# Reading the interface between a minibinder and btr

Our target is the transcriptional regulatory protein btr from Cupriavidus, or possibly one domain of it. The site we are looking at spans helices, strands and loops, with hydrophobic surface bordered by charged residues, many of them arginines.

Here is the target: MPDRPALSPERKHLQAGETLFRQDQPVRAVYPLRHGGIKRMYESALGWRQLTGFMLPGDVAGLEPNDAPQFGTSAIALQASECCVVPLETAKRCEEDPAVHAALLALLHRDALRQRELLVTIGSMKAAQRLAMLLLDQAAEHRRRGTDGGEVMLAMTRNDIASYLGLTLETVSRLLSRFASVGLITVRHRQLRIVDEKGLSDVHAEADRITLRGPDPA

And here is our starting minibinder, 70 residues in three helices: SLREQAERELRIYRARPDPAARREVLDAVTEYARAVFLLFFFGGDEDAEEVRAMLRFIADVLEEVERRSQ

Predicted starting complex, target first:
């Protein structure tokens, strides 16, 4: 009696930048992520694009609330990634277990909350506050995984960070350099170490301090 | 350890069920759920009962948090 997908479900490998599924594509499967990272992108009817979230190993890409027949966003690999392909009917059979159902709903609920937080971030925060918030979120995740003494390896490129936070690549690069120059972080390529987490928390709470030390582009 | 973090946050929330503690429980349980889903989707059949027990723990915590927030 299978409460789980069939043994050795079909695996799918993605290179960085490869599309897993496109917005408006019919939902025929869901894609639990084993390794790597996924970014999600929404495109409006007028062609405006926004990264709406990121998926980590253990997330299930392609979950749509209320059995929506089409994917609400595109899913694109941030880096080399591996997922499995779970046919929608198999996923529905797995959800017959109330515990599986509740846990999947928790992932969807957390994702929806994250999207609301992003709206507040972009709509209300200055650039330095947005970047500080993202770095603090990454630090919290690393602490939960027991890696708080090591370097933070961002799954996102600076271009992805820019798109997600509604900033230009130039602004992200300049802010990272500024955070490093005042001793908040150290940066080498995509490796980042948070040196002063309380200082980052202060930037998140009080954007004007960083703005007064240099120009923040409009 | 993700299980231990979720249990710690739940104990804190039970002692002082305010919105900040609720948020920490939900965040910790979500991270644990990700780890459990890795086992669920990519693990072998020999762990099936243990994974099911882990999922029940997650469901029980979520139900408790929902009940206390009403």
């Amino acid at each position: 009696m299978p409460d789980r997908p069939a043994l050795s479900p079909e695996r799918k490998h993605l290179q960085a930048g490869e599309t897993l599924f496109r917005q408006d594509q019919p939902v025929r499967a869901v894609y639990p992520l084993r390794h790597g990272g996924i970014k999600r992108m929404y495109e409006s009817a007028l062609g405006w694009r926004q990264l709406t979230g990121f998926m980590l190993p253990g997330d299930v890409a392609g979950l749509e609330p209320n059995d929506a027949p089409q994917f609400g966003t595109s899913a694109i690999a941030l880096q080399a990634s591996e997922c499995c392909v779970v046919p929608l009917e198999t996923a529905k059979r797995c959800e017959e277990d109330p515990a599986v159902h509740a846990a999947l709903l928790a992932l969807l609920h957390r994702d929806a909350l994250r999207q609301r937080e992003l709206l507040v971030t972009i709509g209300s925060m200055k650039a330095a506050q947005r970047l500080a918030m993202l770095l603090l979120d990454q630090a919290a995740e690393h602490r939960r995984r027991g890696t708080d003494g090591g370097e933070v390896m961002l799954a996102m490129t600076r271009n992805d960070i820019a798109s997600y936070l509604g900033l230009t690549l130039e602004t992200v690069s300049r802010l990272l350099s500024r955070f490093a120059s005042v001793g908040l972080i150290t940066v080498r390529h995509r490796q980042l170490r948070i040196v002063d987490e309380k200082g980052l928390s202060d930037v998140h709470a009080e954007a004007d301090r960083i703005t007064l030390r240099g120009p923040d582009p409009a | 350890s993700l299980r231990e973090q979720a249990e710690r946050e739940l104990r804190i929330y039970r002692a002082r069920p305010d919105p900040a503690a609720r948020r920490e429980v939900l965040d910790a349980v979500t991270e644990y759920a990700r780890a459990v889903f890795l086992l669920f989707f990519f693990g072998g059949d020999e762990d099936a009962e243990e994974v099911r027990a882990m999922l029940r723990f997650i469901a029980d915590v979520l139900e408790e948090v929902e009940r206390r927030s009403q």

Every structure and every change in binding here is a computational prediction, with no measurement behind it. Each round makes one or more substitutions in the best binder so far, which we will call the baseline.

## Helix 2 and its surroundings

Round 1 is p.Leu39Ile, in helix 2, where the leucine only grazes target Arg4. The substitution is predicted to be tolerated, and the baseline stays. Isoleucine finds no lasting contact, so this position probably contributes little to the interface.

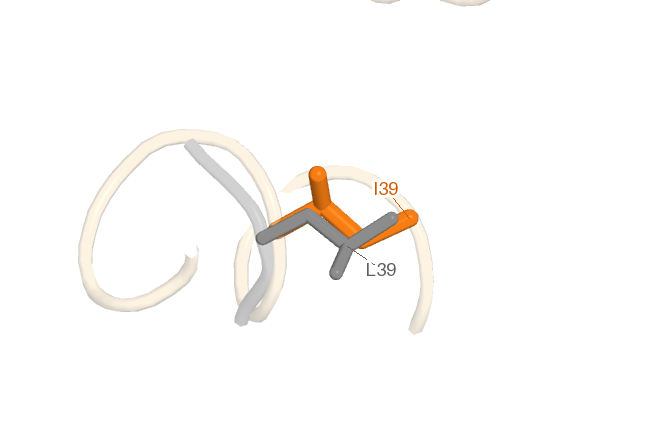
The p.Leu39Ile site, with the old side chain gray and the new one orange; target residues, blue in close-ups, are too distant to appear here. In every panel, a dashed line is a polar contact in that particular model; the discussion ignores those that don't recur across predictions.

Round 2 combines p.Arg34Asn, p.Phe42Ile and p.Arg56Val. Binder Arg34 lies along a target loop and forms a salt bridge with its Asp59. Binder Phe42 nestles among target Arg11, Pro32, Leu33, Arg34, Cys83 and Cys84, while binder Arg56 brushes target Ala99.

Predicted affinity decreases sharply, and we keep the baseline. The variant cannot be placed reliably on the target. Losing a salt bridge and a well-packed ring is a plausible cause, but we cannot separate the substitutions.

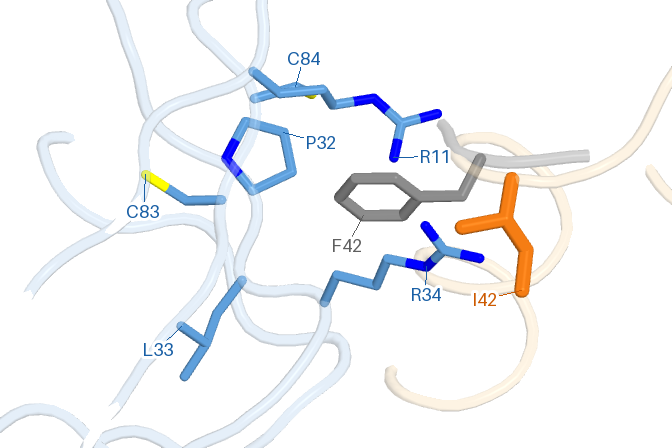
Here p.Phe42Ile is overlaid on the earlier pose, beside target Arg11, Pro32, Leu33, Arg34, Cys83 and Cys84.

Round 3, p.Thr30Gly, removes a side chain resting against target Arg110. The result is a better predicted binder and becomes the baseline. Gly30 itself hardly meets the target, but binder Asp27 gains a backbone hydrogen bond to target Arg110 and a salt bridge to target Arg114, and binder Glu31 now leans on that same Arg110. Removing bulk may let the helix settle closer, although binder Arg23 loses its bridge to target Glu117.

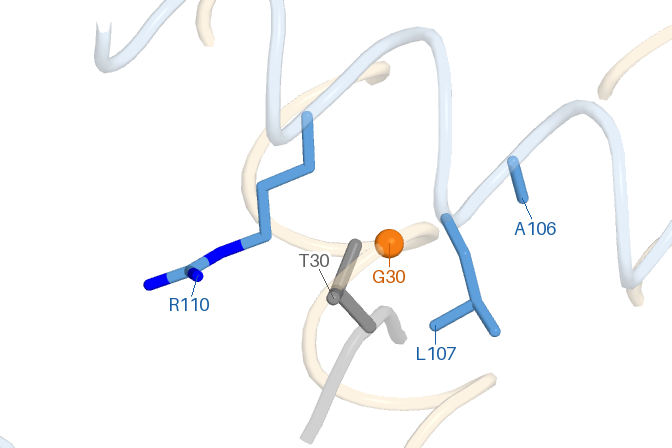
The p.Thr30Gly site faces target Ala106, Leu107 and Arg110.

Round 4 brings p.Asp27Glu, p.Phe40Gln and p.Arg52Leu. The aspartate pairs with target Arg110 and Arg114, the phenylalanine lies against target Arg4 and Val100, and the arginine has no regular partner.

This set is predicted to be severely damaging and is dropped. Binder Glu27 keeps the salt bridges without the backbone hydrogen bond, while Gln40 and Leu52 merely skim target Leu7 and Asp97, respectively. Lost aromatic packing is a reasonable suspect, though this round does not isolate it.

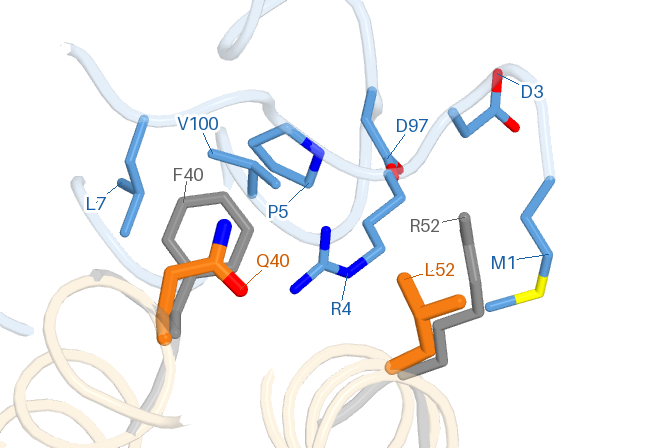
Both p.Phe40Gln and p.Arg52Leu appear with target residues including Arg4, Leu7, Asp97 and Val100.

Round 5 is p.Phe40Tyr, at the same ring beside target Arg4 and Val100. Predicted affinity increases, and tyrosine joins the baseline. It preserves those contacts, including a backbone hydrogen bond to target Arg4, and also reaches target Cys94. The slightly longer aromatic side chain probably fills this spot more fully.

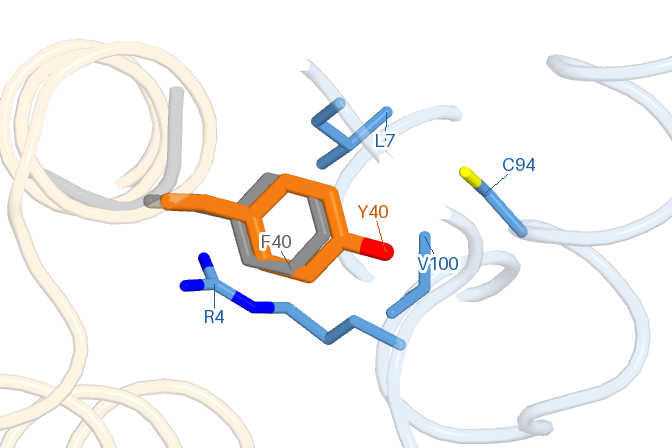
Target Arg4, Leu7, Cys94 and Val100 surround p.Phe40Tyr.

In round 6, p.Val29Tyr replaces a valine in glancing contact with target Ala106. We get a far poorer predicted binder, so valine stays. The tyrosine has no stable target contact, binder Asp27 loses its packing and backbone hydrogen bond with target Arg110, and binder Ile58 leaves target Ala103. Perhaps the bulky ring disturbs how the binder's helices sit.

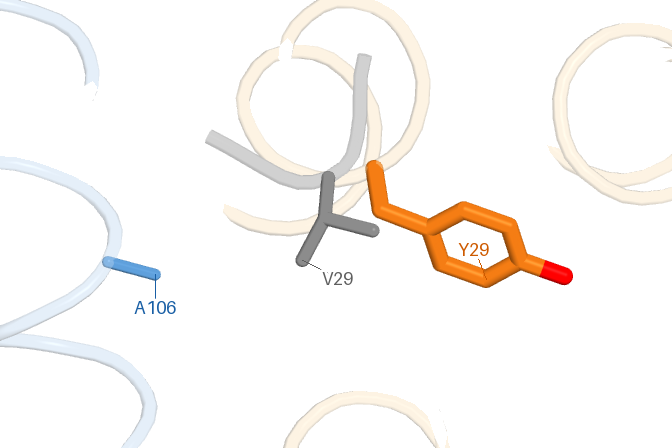
The p.Val29Tyr site is shown with target Ala106.

## The polar rim and the connecting loop

Round 7, p.Glu49Arg, reverses a charge at a helix 3 position with no persistent target contact. Predicted affinity is essentially unchanged, as is the baseline. The arginine finds no partner either, which likely explains why its charge matters so little.

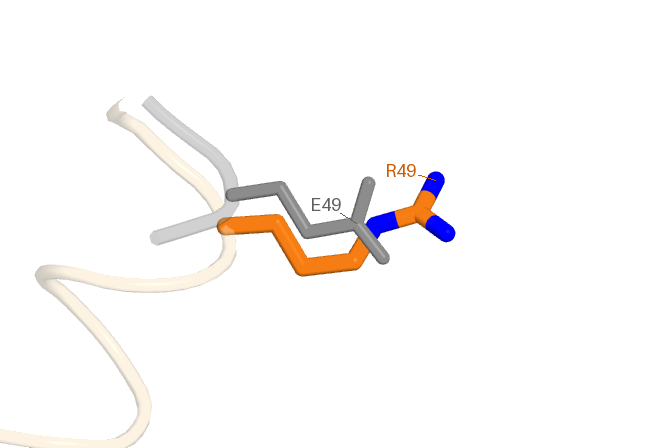
Here is p.Glu49Arg, with no target residue near enough to draw.

Round 8 combines p.Gln5Arg, p.Glu31Asp and p.Ala59Lys. The glutamine touches target Arg144, and the alanine touches target Ala99. The glutamate lies against target Arg110 and bridges to target Arg144.

The combination is predicted to be tolerated, but is not carried forward. Binder Lys59 spreads across target Pro98, Ala99 and Ala102, and binder Asp31 adds a bridge to target Arg110. However, binder Arg5 sits near the positive target Arg144, and binder Arg34 loses its bridge to target Asp59. Gains and losses may cancel.

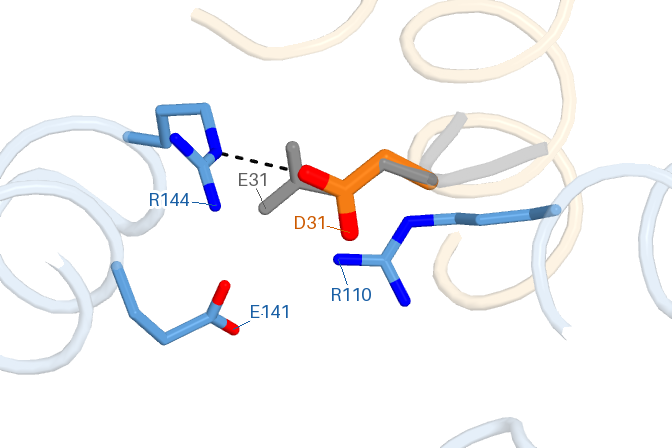
The p.Glu31Asp site appears with target Arg110, Glu141 and Arg144.

Round 9 is p.Gly43Val, in the loop after helix 2, where glycine lightly touches target Arg4. Predicted affinity decreases, and we retain glycine. Valine makes a backbone hydrogen bond to that arginine, but farther away binder Asp27 loosens its hold on target Arg110 and binder Gln5 parts from target Arg144. A branched residue may restrict the turn and shift the helices.

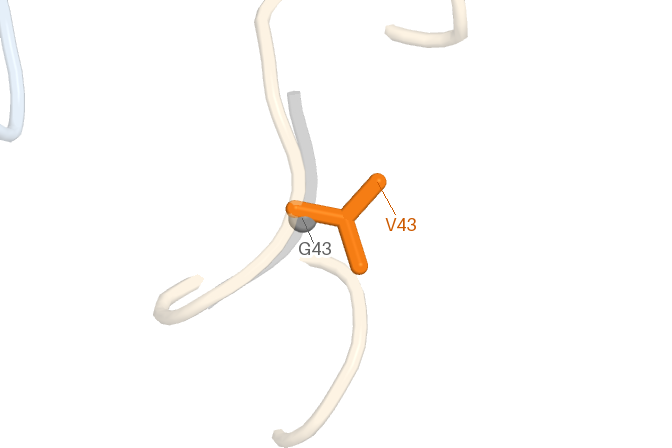
This view shows p.Gly43Val, with no target residue in drawing range.

Round 10 takes p.Asp27Glu alone. The aspartate bridges to target Arg110 and Arg114, with a backbone hydrogen bond to the former. Predicted affinity holds about level, so the baseline stands. Glutamate gives up the hydrogen bond but keeps the bridges, suggesting that charge matters more than length. That points suspicion for round 4 toward its other substitutions.

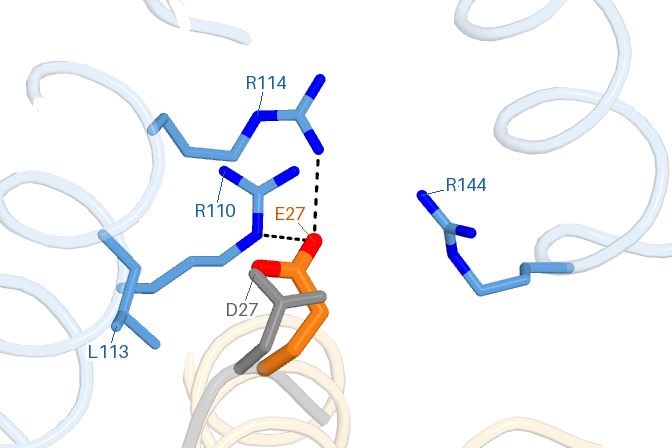
Target Arg110, Leu113, Arg114 and Arg144 are drawn around p.Asp27Glu.

Round 11 combines p.Gln5Arg, p.Arg52Gln and p.Ala59Lys. In the baseline, Gln5 meets target Arg144, Arg52 has no steady partner, and Ala59 meets target Ala99.

Together they are predicted to be advantageous, and all three enter the baseline. Binder Arg5 lies against target Arg144 despite their like charges, binder Gln52 grazes target Asp97, and binder Lys59 again covers target Pro98, Ala99 and Ala102. Lysine's long hydrocarbon stem may supply useful packing, but no single substitution can take the credit.

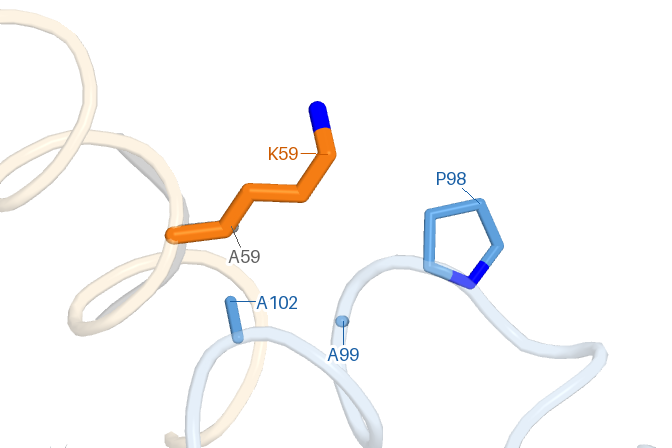
The p.Ala59Lys site lies beside target Pro98, Ala99 and Ala102.

## The aromatic patch and neighbouring helix 3

Round 12 brings p.Arg34Gln, p.Tyr40Phe and p.Phe41Pro. The arginine currently bridges to target Asp59 and Glu141. The tyrosine contacts target Arg4, Leu7, Cys94 and Val100, and the phenylalanine contacts target Leu7, Pro32 and Val86.

This is a poorer predicted binder, and we set it aside. Binder Gln34 trades salt bridges for hydrogen bonds to target Asp59 and Arg145. Binder Phe40 loses target Arg4 and Leu7, binder Pro41 shifts to target Pro9 and Cys84, and binder Phe42 slips off target Arg11, Leu33 and Arg34. Proline may distort the helix end, and round 5 suggests that giving up tyrosine also costs something.

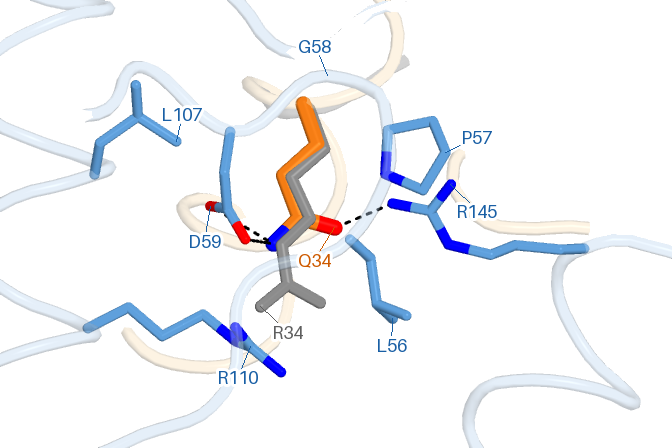
Here p.Arg34Gln appears with target residues including Leu56, Gly58, Asp59 and Arg145.

Round 13, p.Gln52Arg, restores the original residue where glutamine brushes target Asp97. The reversal is predicted to be tolerated, and the baseline keeps glutamine. Arginine makes no lasting contact. The gain in round 11 therefore probably owes more to binder Arg5, Lys59 or both, with p.Glu31Asp perhaps masking it in round 8.

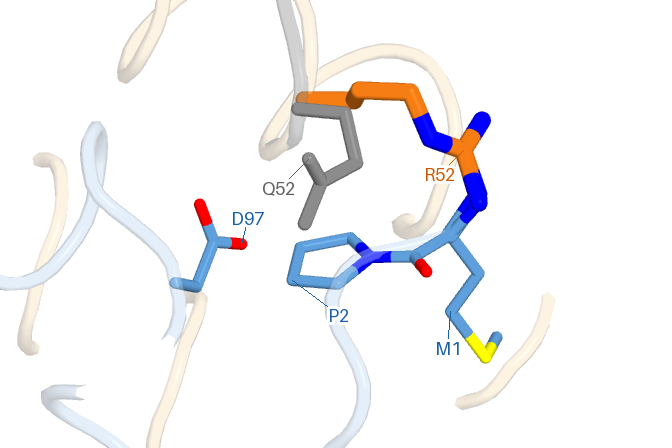
The p.Gln52Arg site is shown with target Met1, Pro2 and Asp97.

Round 14 is p.Phe37Arg, replacing a ring that sits against target Val60, Ala103, Leu104 and Leu107. Predicted affinity decreases steeply, and phenylalanine stays. No dependable binding arrangement emerges, so we have no new contacts to read. The likely problem is burying a charge among hydrophobic side chains that cannot compensate it.

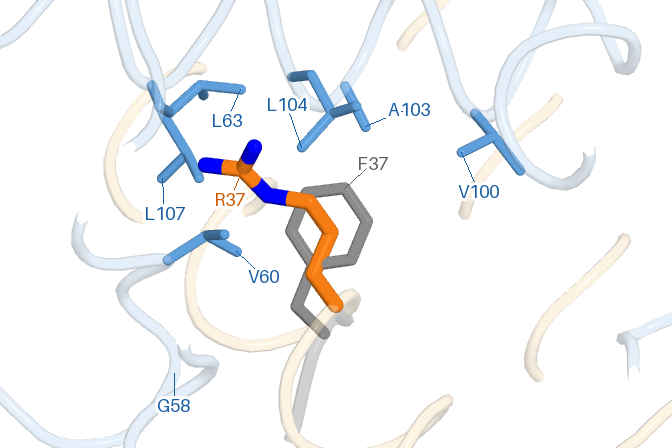
Here p.Phe37Arg is superimposed on the earlier pose, among target residues including Val60, Ala103, Leu104 and Leu107.

Round 15 is p.Arg56Lys, where the arginine just reaches target Ala99. Predicted affinity scarcely moves, and the baseline remains. Lysine makes the same faint contact, as we might expect from a similar side chain at the edge of the interface.

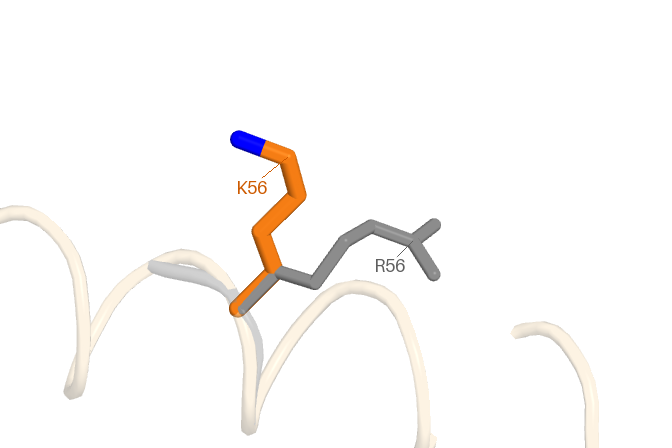
This close-up shows p.Arg56Lys, with no target residue close enough to include.

## The whole interface

Our best design is the one from round 11. It carries p.Gln5Arg, p.Thr30Gly, p.Phe40Tyr, p.Arg52Gln and p.Ala59Lys, and is a far better predicted binder than the start, with a confidently modelled interface.

Its sequence is: SLRERAERELRIYRARPDPAARREVLDAVGEYARAVFLLYFFGGDEDAEEVQAMLRFIKDVLEEVERRSQ

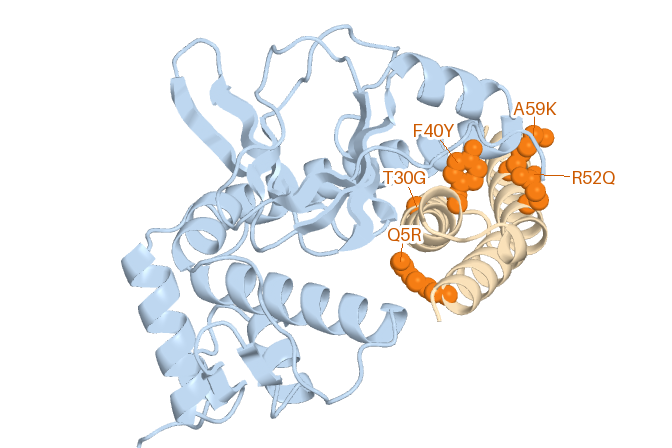
The final complex has the target in pale blue, the binder in pale orange, and side chains that differ from the start as orange spheres.

So what does this target want? The predictions favor an aromatic cluster on binder helix 2: Phe37 on the hydrophobic patch around target Leu104, Tyr40 toward target Cys94 and Val100, and Phe41 and Phe42 against the target's strands. The evidence is direct for positions 37 and 40, whereas 41 and 42 change only in combinations.

Around that cluster, they favor complementary charges: either acidic residue at binder position 27 for target Arg110 and Arg114, binder Glu31 for target Arg144, and binder Arg34 for target Asp59 and Glu141. Within the binder, they prefer glycine to threonine at 30 and to valine at 43, and probably reward the longer Arg5 and Lys59 taken together. Positions 39, 49, 52 and 56 seem indifferent to the individual substitutions tried.

They argue against a charge at binder position 37 or a bulky ring at 29 and, less directly, against stripping the rings from positions 40 to 42.